A methionine in a loop of the target, with a valine and a glycine on either side, was the most distinctive residue of this binding site. The target was a Surface-adhesin protein E-like domain-containing protein from Pseudomonadota, and the binder was a helical minibinder of 91 residues.

Target sequence: MTRNKATVFLIYSALTAIVASGASATGDGEGEWRKYSQELNGDVYFFDTSRVERVENLHRVWSRIRYKTSVMGASSYQSLLEIDCSERTERILQNTFFSDKHWKNPAMNTDMTEKPKRQIPQDSATERLSGILCDQ

Starting binder: MTVKNFIKMNKYLPLLFESKDDIIEFLEDVDKKGLDNDEIKQAFKKLAEDNKDKMTIDQLRAYDNFIDMFFRQNPDVQKLVKEAIKELKKE

Backbone model:
């Protein structure tokens, strides 16, 4: 059935275009960035209020840091964090260091390597973020 | 480009190095010892651990993450060390 094969191909092409559009709205979008921490060293922390995913006790959120003084040549940083409100743990799911302060120019490829869970340190920026996310 | 980022990494660690000569000394010691990539990675991690009183918890985490990412993405760090020493001595 030659007509059916052509129809299936056109449908796949349309679905691919739709999925690509949806995918472009994740991770690297403009977001709605809210400050959640300011360090004495001048580093400023933001999270994307428009992309908070909640699954049971787990929250997944995009976090950004603008460094006052570069960290090893990086001037900004973005990560996808997973916070467990019941265990009070955090895990980095992916992260990118940027050479500029505006999250435009990656200094290295995005690290997709799974990081182990760790307890959220007292007096950390992540503790402040968990206070916002877990009290909701 | 990778060498440029490696040099920036060493130049912008003012909490760990007081001068360019200190950076060169550290890199030359690594090179003379013939350390492999993992041993070099551990040398950078030890540097932060020995100076942790000068860093915040968030800075220590950022340093640790950067080192892991850098060494994972650059398999021939021994070559980068030699090239960085050469470039730093030009300045």
């Amino acid at each position: 059935m030659t007509r059916n094969k052509a129809t299936v191909f056109l449908i796949y092409s349309a679905l691919t275009a739709i999925v690509a559009s949806g995918a472009s709205a994740t991770g690297d979008g403009e977001g709605e960035w809210r400050k959640y921490s300011q360090e004495l060293n001048g580093d400023v922390y933001f999270f994307d209020t428009s992309r908070v995913e909640r699954v049971e006790n787990l929250h997944r959120v995009w976090s950004r840091i603008r460094y006052k003084t570069s960290v090893m040549g990086a001037s900004s940083y973005q990560s996808l964090l997973e916070i467990d409100c019941s265990e009070r743990t955090e895990r980095i799911l992916q992260n990118t260091f940027f050479s500029d302060k505006h999250w435009k120019n990656p200094a290295m490829n995005t690290d997709m390597t799974e990081k182990p869970k760790r307890q959220i340190p007292q007096d950390s920026a992540t503790e402040r973020l968990s206070g916002i996310l877990c009290d909701q | 480009m990778t060498v440029k980022n490696f040099i920036k990494m060493n130049k912008y660690l003012p909490l760990l190095f007081e001068s360019k000569d200190d950076i060169i000394e550290f890199l030359e010691d690594v090179d003379k010892k013939g350390l492999d990539n993992d041993e070099i990675k551990q040398a950078f991690k030890k540097l932060a651990e020995d100076n942790k009183d000068k860093m915040t918890i968030d800075q220590l985490r950022a340093y640790d993450n950067f080192i892991d990412m850098f060494f994972r993405q650059n398999p021939d760090v021994q070559k980068l060390v030699k090239e960085a020493i050469k470039e730093l001595k030009k300045e």

All structures were computer models, and every effect on binding was predicted from them, not measured. Each candidate carried swaps in the binder and was compared with the baseline, the best design up to that point.

The first candidate changed glutamine 59 to aspartate and methionine 69 to arginine, both in helix 4. Gln59 had grazed target Asn41, while Met69 lay against target Phe97, Met108 and Asp111. Predicted affinity fell sharply, and no reliable binding pose emerged. Arginine may have suited that largely hydrophobic patch poorly, or aspartate may have repelled nearby acids.

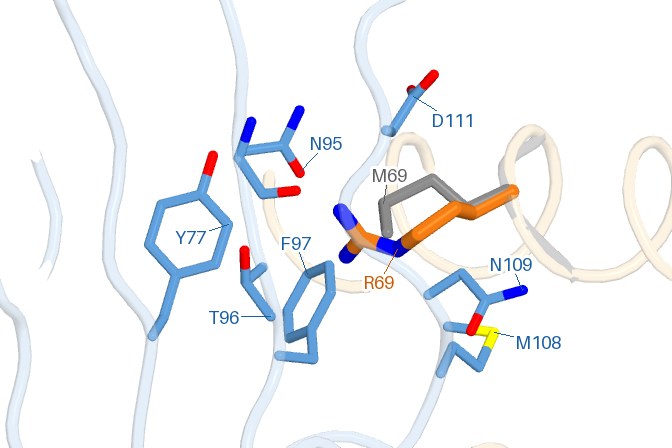
Methionine 69 to arginine near target Phe97, Met108 and Asp111, with the old side chain gray, the new one orange and target residues blue. Each close-up shows one of several predicted models, with close polar atoms joined by dashes; the text follows the consensus of the predictions, so the two can differ.

Swapping phenylalanine 70 to isoleucine replaced a helix 4 ring that rested on target Met108. The modelled interaction got weaker, and the binder's placement became uncertain. A shorter, branched side chain perhaps could not reach the methionine.

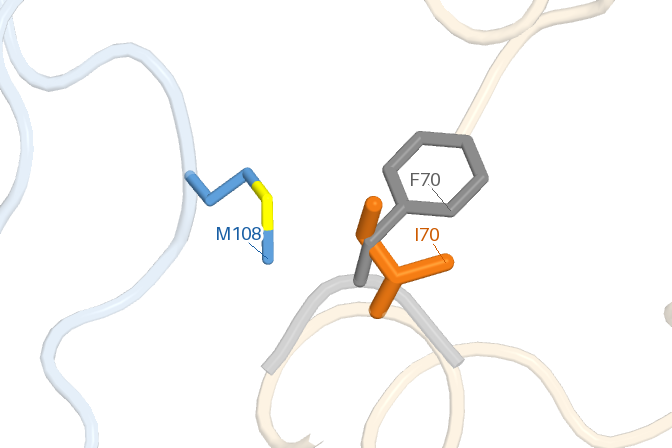
Phenylalanine 70 to isoleucine beside target Met108.

In helix 1, methionine 9 to valine shortened a side chain touching the target's loop methionine, Met72. Predicted affinity was about the same. The binder shifted, Val9 found no lasting partner and binder Phe70 left target Met108; these contacts did not explain the tolerance. Met9 was retained.

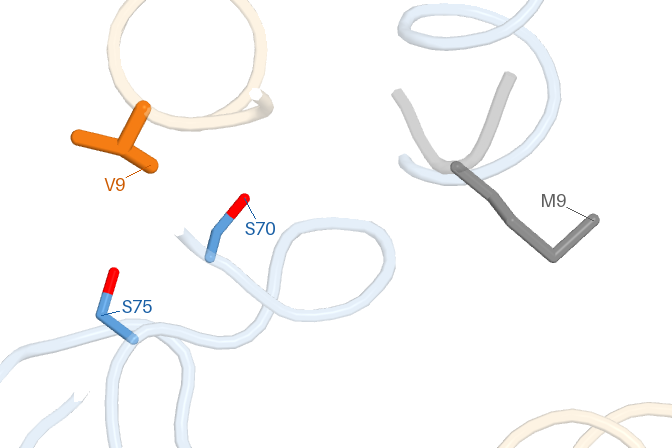
Methionine 9 to valine, with target Ser70 and Ser75.

One helix 4 candidate combined arginine 61 to lysine, alanine 62 to tyrosine, phenylalanine 66 to valine and methionine 69 to lysine. Arg61 had formed a salt bridge with target Glu90, Ala62 had brushed target Tyr67, Val71 and Phe97, and both Phe66 and Met69 had covered target Phe97 and Met108. It underperformed badly in silico, without a dependable pose. Crowding at 62 and lost hydrophobic packing were both plausible causes.

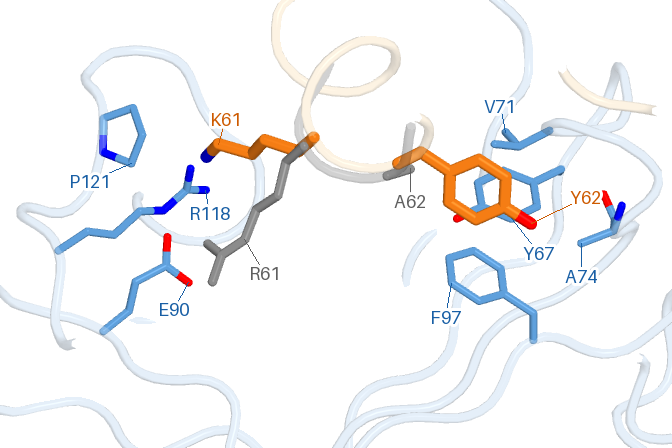
Arginine 61 to lysine and alanine 62 to tyrosine, near target Tyr67, Val71 and Glu90.

Phenylalanine 66 to tyrosine and isoleucine 67 to valine altered two neighbors of target Met72. The modelled interaction held steady. Tyr66 kept the ring's packing and hydrogen-bonded to the target Met72 backbone, while Val67 lost contact, so gain and loss may have cancelled. Neither swap was kept.

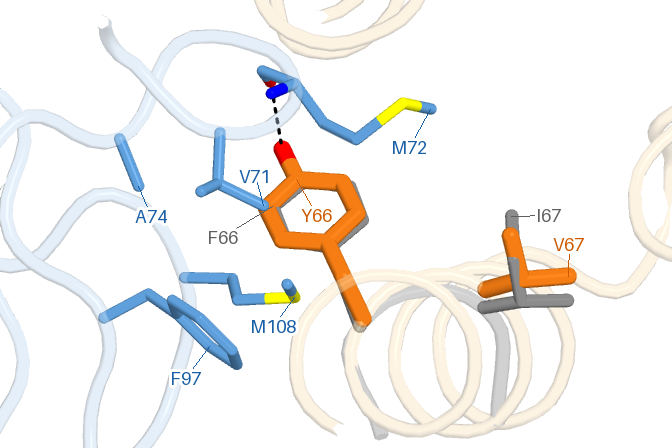
Phenylalanine 66 to tyrosine and isoleucine 67 to valine, near target Met72, Phe97 and Met108.

Glutamine 59 to tyrosine put a ring where there had been only a light touch on target Asn41. Predicted affinity dropped steeply, and the binder could not be placed with confidence. The rigid, uncharged ring possibly fitted this polar spot poorly.

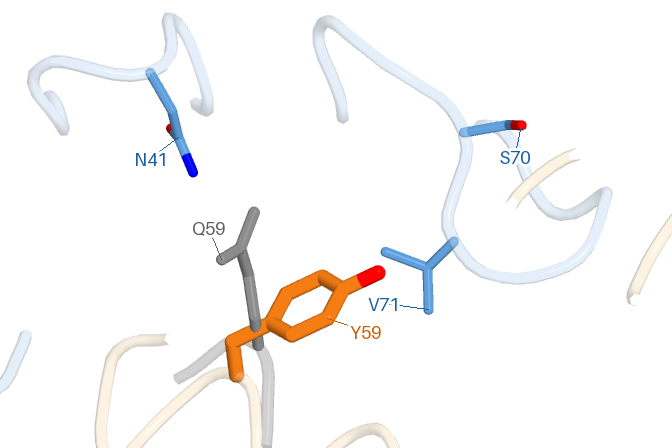
Glutamine 59 to tyrosine, with target Asn41, Ser70 and Val71.

Next came glutamine 59 to lysine with alanine 62 to serine, at positions that had only skimmed the target, near its Asn41 and Tyr67 respectively. The modelled interaction got much stronger, and this candidate became the baseline. Lys59 formed a salt bridge with target Asp43 and a hydrogen bond to the target Thr69 backbone. Ser62 hydrogen-bonded to target Tyr67, and both new residues leaned on target Val71. A complementary charge and a small hydroxyl group apparently turned loose contacts into specific ones, though their contributions could not be separated.

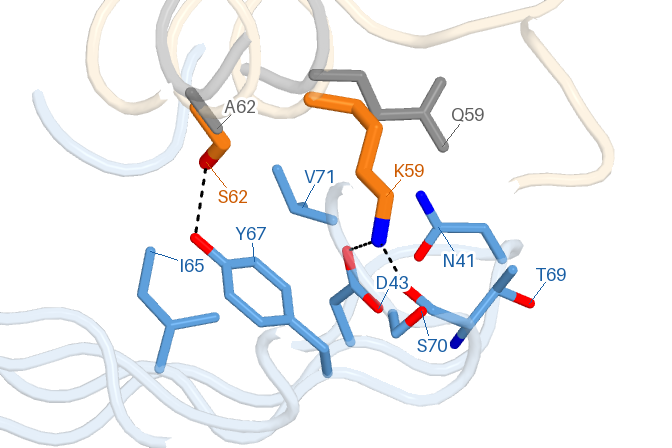
Glutamine 59 to lysine and alanine 62 to serine, among target Asp43, Tyr67, Thr69 and Val71.

Arginine 61 to leucine removed the partner of target Glu90, while aspartate 68 to alanine changed a helix 4 residue with no stable contact. Predicted affinity fell far below the new baseline, with no trustworthy pose. Placing a greasy side chain beside a charged glutamate may have been costly.

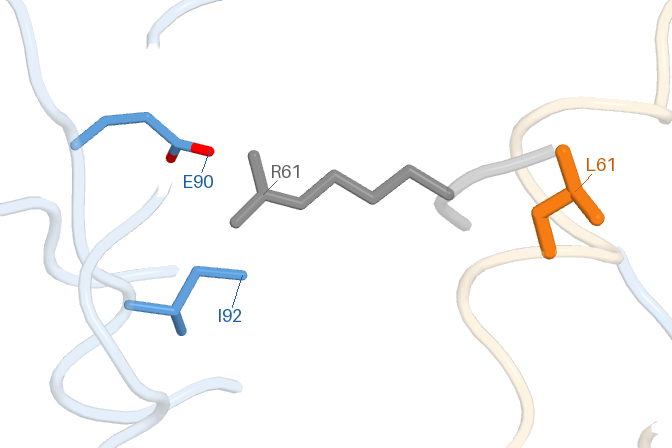
Arginine 61 to leucine beside target Glu90 and Ile92.

Another candidate joined leucine 13 to asparagine, phenylalanine 44 to asparagine, arginine 61 to proline and asparagine 65 to histidine. Leu13, in a loop, and Phe44, in helix 3, had flanked target Met72; Arg61 and Asn65 had met target Glu90 and Phe97 respectively. It underperformed heavily in silico and gave no clear pose. Proline could have distorted helix 4, and the asparagines offered the methionine little hydrophobic cover.

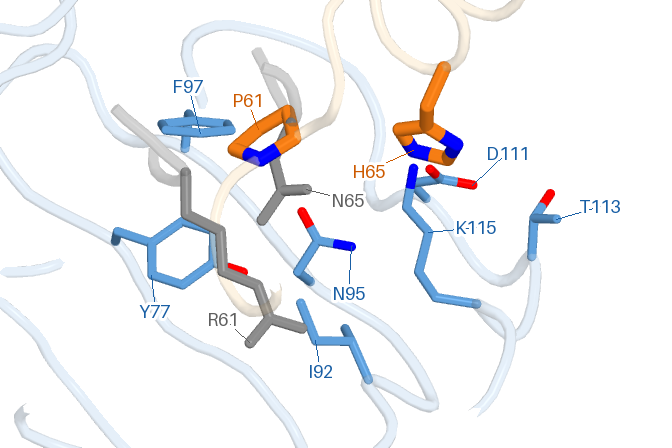
Asparagine 65 to histidine and arginine 61 to proline, near target Tyr77, Ile92 and Phe97.

Asparagine 10 to leucine and tyrosine 12 to glycine in helix 1 accompanied asparagine 65 to glutamate and arginine 72 to lysine in helix 4. Asn10 had lacked a regular partner, Tyr12's backbone had bonded to target Ser70, Asn65 had touched target Phe97, and Arg72 had paired with target Asp111. Predicted affinity rose, and all four swaps were carried forward. Gly12 kept the backbone bond, Glu65 added packing against target Ile92, and Leu10 remained unengaged. Lys72 kept the salt bridge, hydrogen-bonded to target Thr113 and no longer sat close to target Lys115. Better packing or less repulsion could have accounted for the gain.

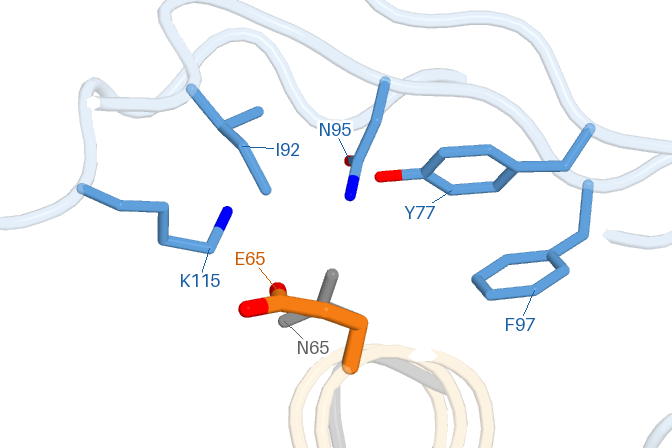
Asparagine 65 to glutamate, with target Tyr77, Ile92 and Phe97.

Leucine 13 to alanine trimmed a loop residue lying against target Met72. This candidate outperformed the baseline in silico and replaced it. Ala13 still touched the methionine, and binder Tyr63 gained a hydrogen bond to the target Ser70 backbone, although binder Gln73 left target Asn109. The smaller nonpolar side chain probably let the target loop settle closer.

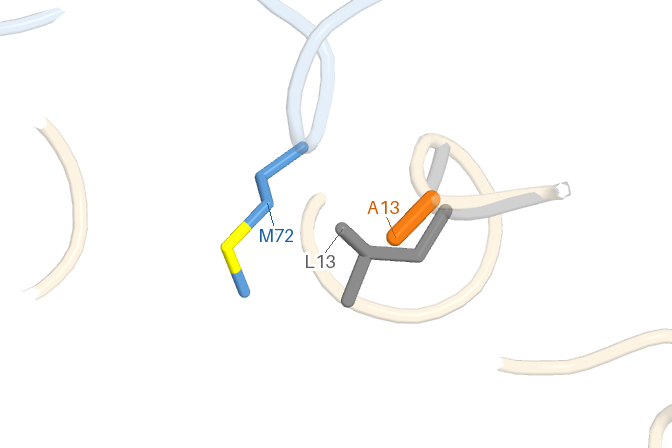
Leucine 13 to alanine beside target Met72.

Leucine 10 to serine changed a residue just within reach of target Met72. Predicted affinity hardly moved, and the baseline stood. Ser10 made no persistent contact, consistent with a peripheral position.

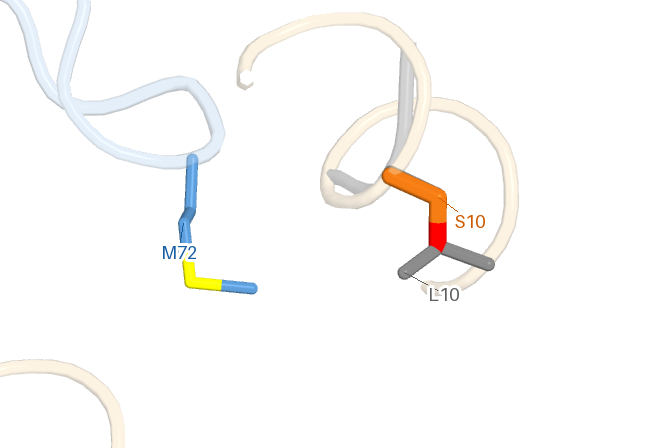
Leucine 10 to serine, with target Met72.

Arginine 61 to proline was then combined with tyrosine 63 to phenylalanine, glutamate 65 to glutamine and phenylalanine 70 to lysine. The old residues had engaged target Glu90, Ser70, Tyr77 and Met108, in that order. The modelled interaction got far weaker, leaving the pose unresolved. A disrupted helix, a missing hydroxyl and a charge beside a methionine were all possible causes.

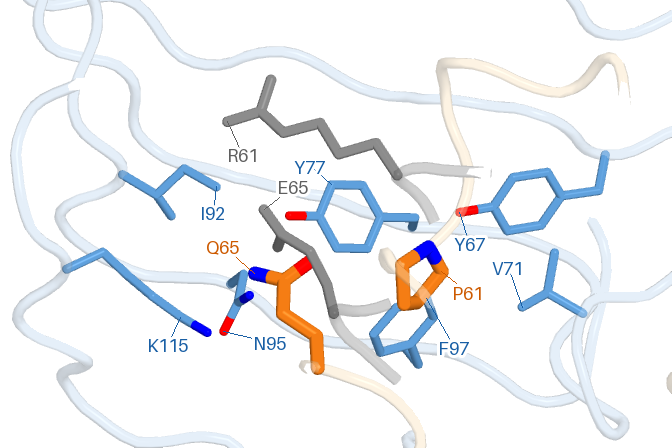
Glutamate 65 to glutamine and arginine 61 to proline, near target Tyr77, Ile92 and Phe97.

A further candidate carried arginine 61 to glutamate, serine 62 to phenylalanine, aspartate 68 to glutamate and methionine 69 to leucine. Arg61 and Ser62 had bonded to target Glu90 and Tyr67, Asp68 had brushed target Lys115, and Met69 had covered target Asn95, Phe97 and Met108. Predicted affinity plunged, and no convincing pose was found. Glu61 may have repelled target Glu90, and a ring at 62 probably lacked room.

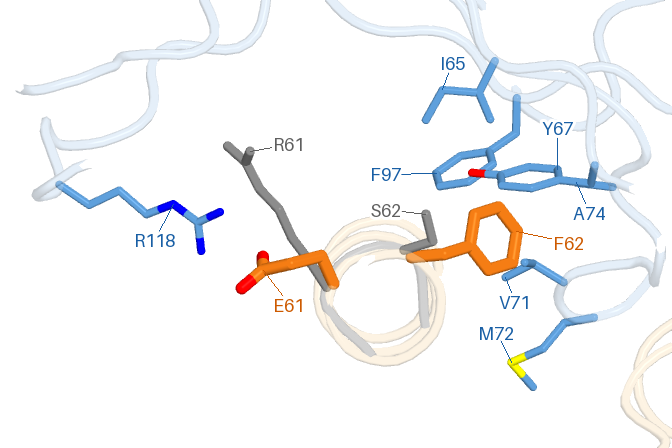
Serine 62 to phenylalanine and arginine 61 to glutamate, near target Tyr67, Val71 and Arg118.

Methionine 9 to tryptophan enlarged another neighbor of target Met72. The candidate ran level with the baseline in silico and was not adopted. Trp9 also reached target Met108, but this position seemed indifferent to hydrophobic size.

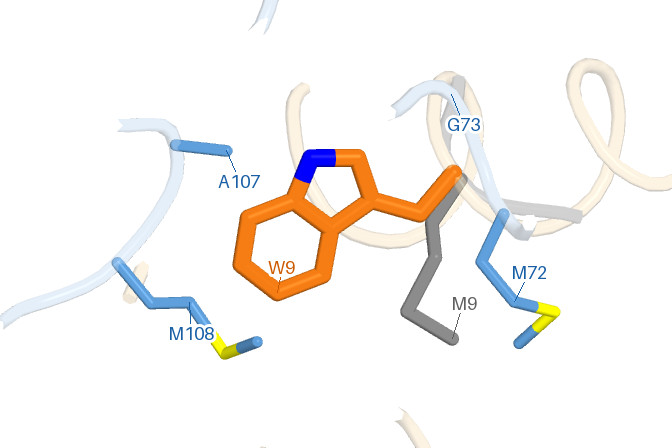
Methionine 9 to tryptophan beside target Met72 and Met108.

Lysine 59 to arginine and arginine 61 to alanine changed the salt-bridge partners of target Asp43 and Glu90. Predicted affinity was essentially unchanged, so the baseline stayed. Arg59 held its bridge and added hydrogen bonds to target Thr69 and Ser70, while binder Asp58 paired with target Arg128. These gains may have offset the contacts lost at Ala61, as may relief from repulsion by target Arg118.

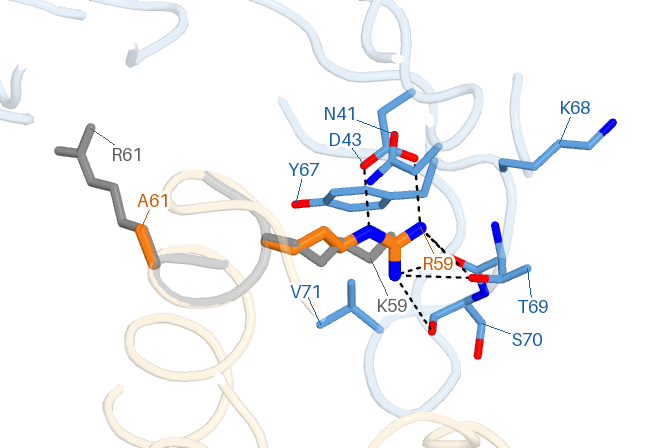
Lysine 59 to arginine and arginine 61 to alanine, with target Asp43, Thr69 and Ser70.

Leucine 10 to arginine came with glutamate 65 to tyrosine. Leu10 had grazed target Met72, while Glu65 had hydrogen-bonded to target Tyr77 and lain across target Ile92 and Phe97. The modelled interaction became much weaker. In a shifted pose, Arg10 had no firm contact, and Tyr65 kept the packing but bonded to target Arg118 instead. Its bulk may have displaced the helix, though neither swap was tested alone.

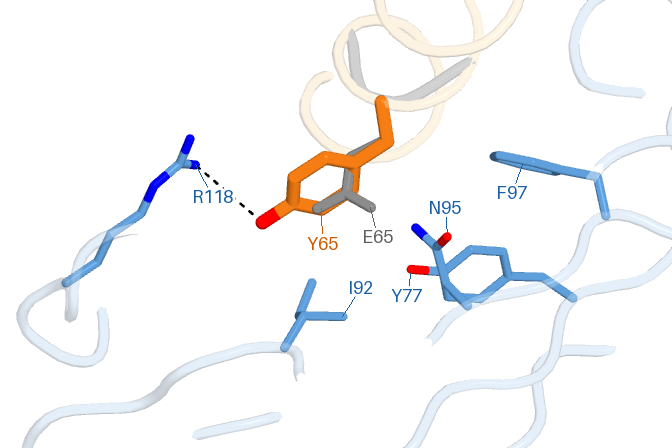
Glutamate 65 to tyrosine among target Tyr77, Ile92, Phe97 and Arg118.

The best design overall was the candidate that introduced Ala13, which also carried Leu10, Gly12, Lys59, Ser62, Glu65 and Lys72. Its predicted affinity was far above that of the starting binder, and its interface was modelled with confidence.

Final binder: MTVKNFIKMLKGAPLLFESKDDIIEFLEDVDKKGLDNDEIKQAFKKLAEDNKDKMTIDKLRSYDEFIDMFFKQNPDVQKLVKEAIKELKKE

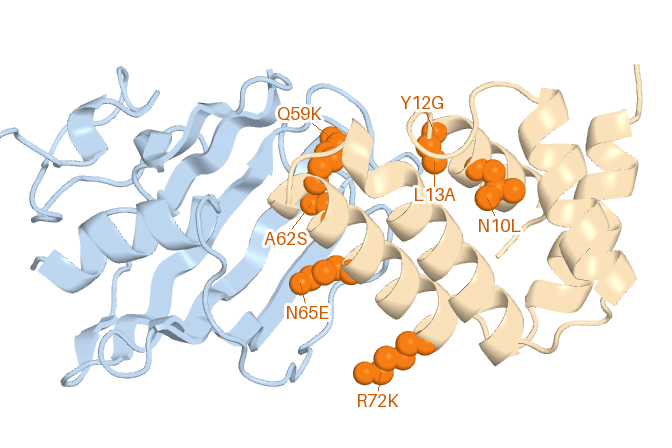
The final complex, with the target pale blue, the binder pale orange and side chains that differ from the start as orange spheres.

The predictions favored a binder whose helix 4 carried most of the interface. Its polar contacts came from a long positive side chain at 59 for target Asp43, a small hydroxyl at 62 for target Tyr67, and glutamate at 65 for target Tyr77, though each arrived alongside other swaps. Arginine at 61 suited target Glu90, but alanine was tolerated together with Arg59. Binder Phe66, Met69 and Phe70 supplied hydrophobic cover for the target's Phe97 and Met108 patch.

Around target Met72, the models favored small binder residues at 12 and 13, backed by the rings of Phe44, Tyr63 and Phe66, while position 9 accepted various hydrophobic sizes. They disfavored tyrosine at 59 and isoleucine at 70. Less certainly, because the swaps were bundled, they also argued against acids at 59 or 61, proline or leucine at 61, rings at 62 or 65, and positive charges at 69 or 70.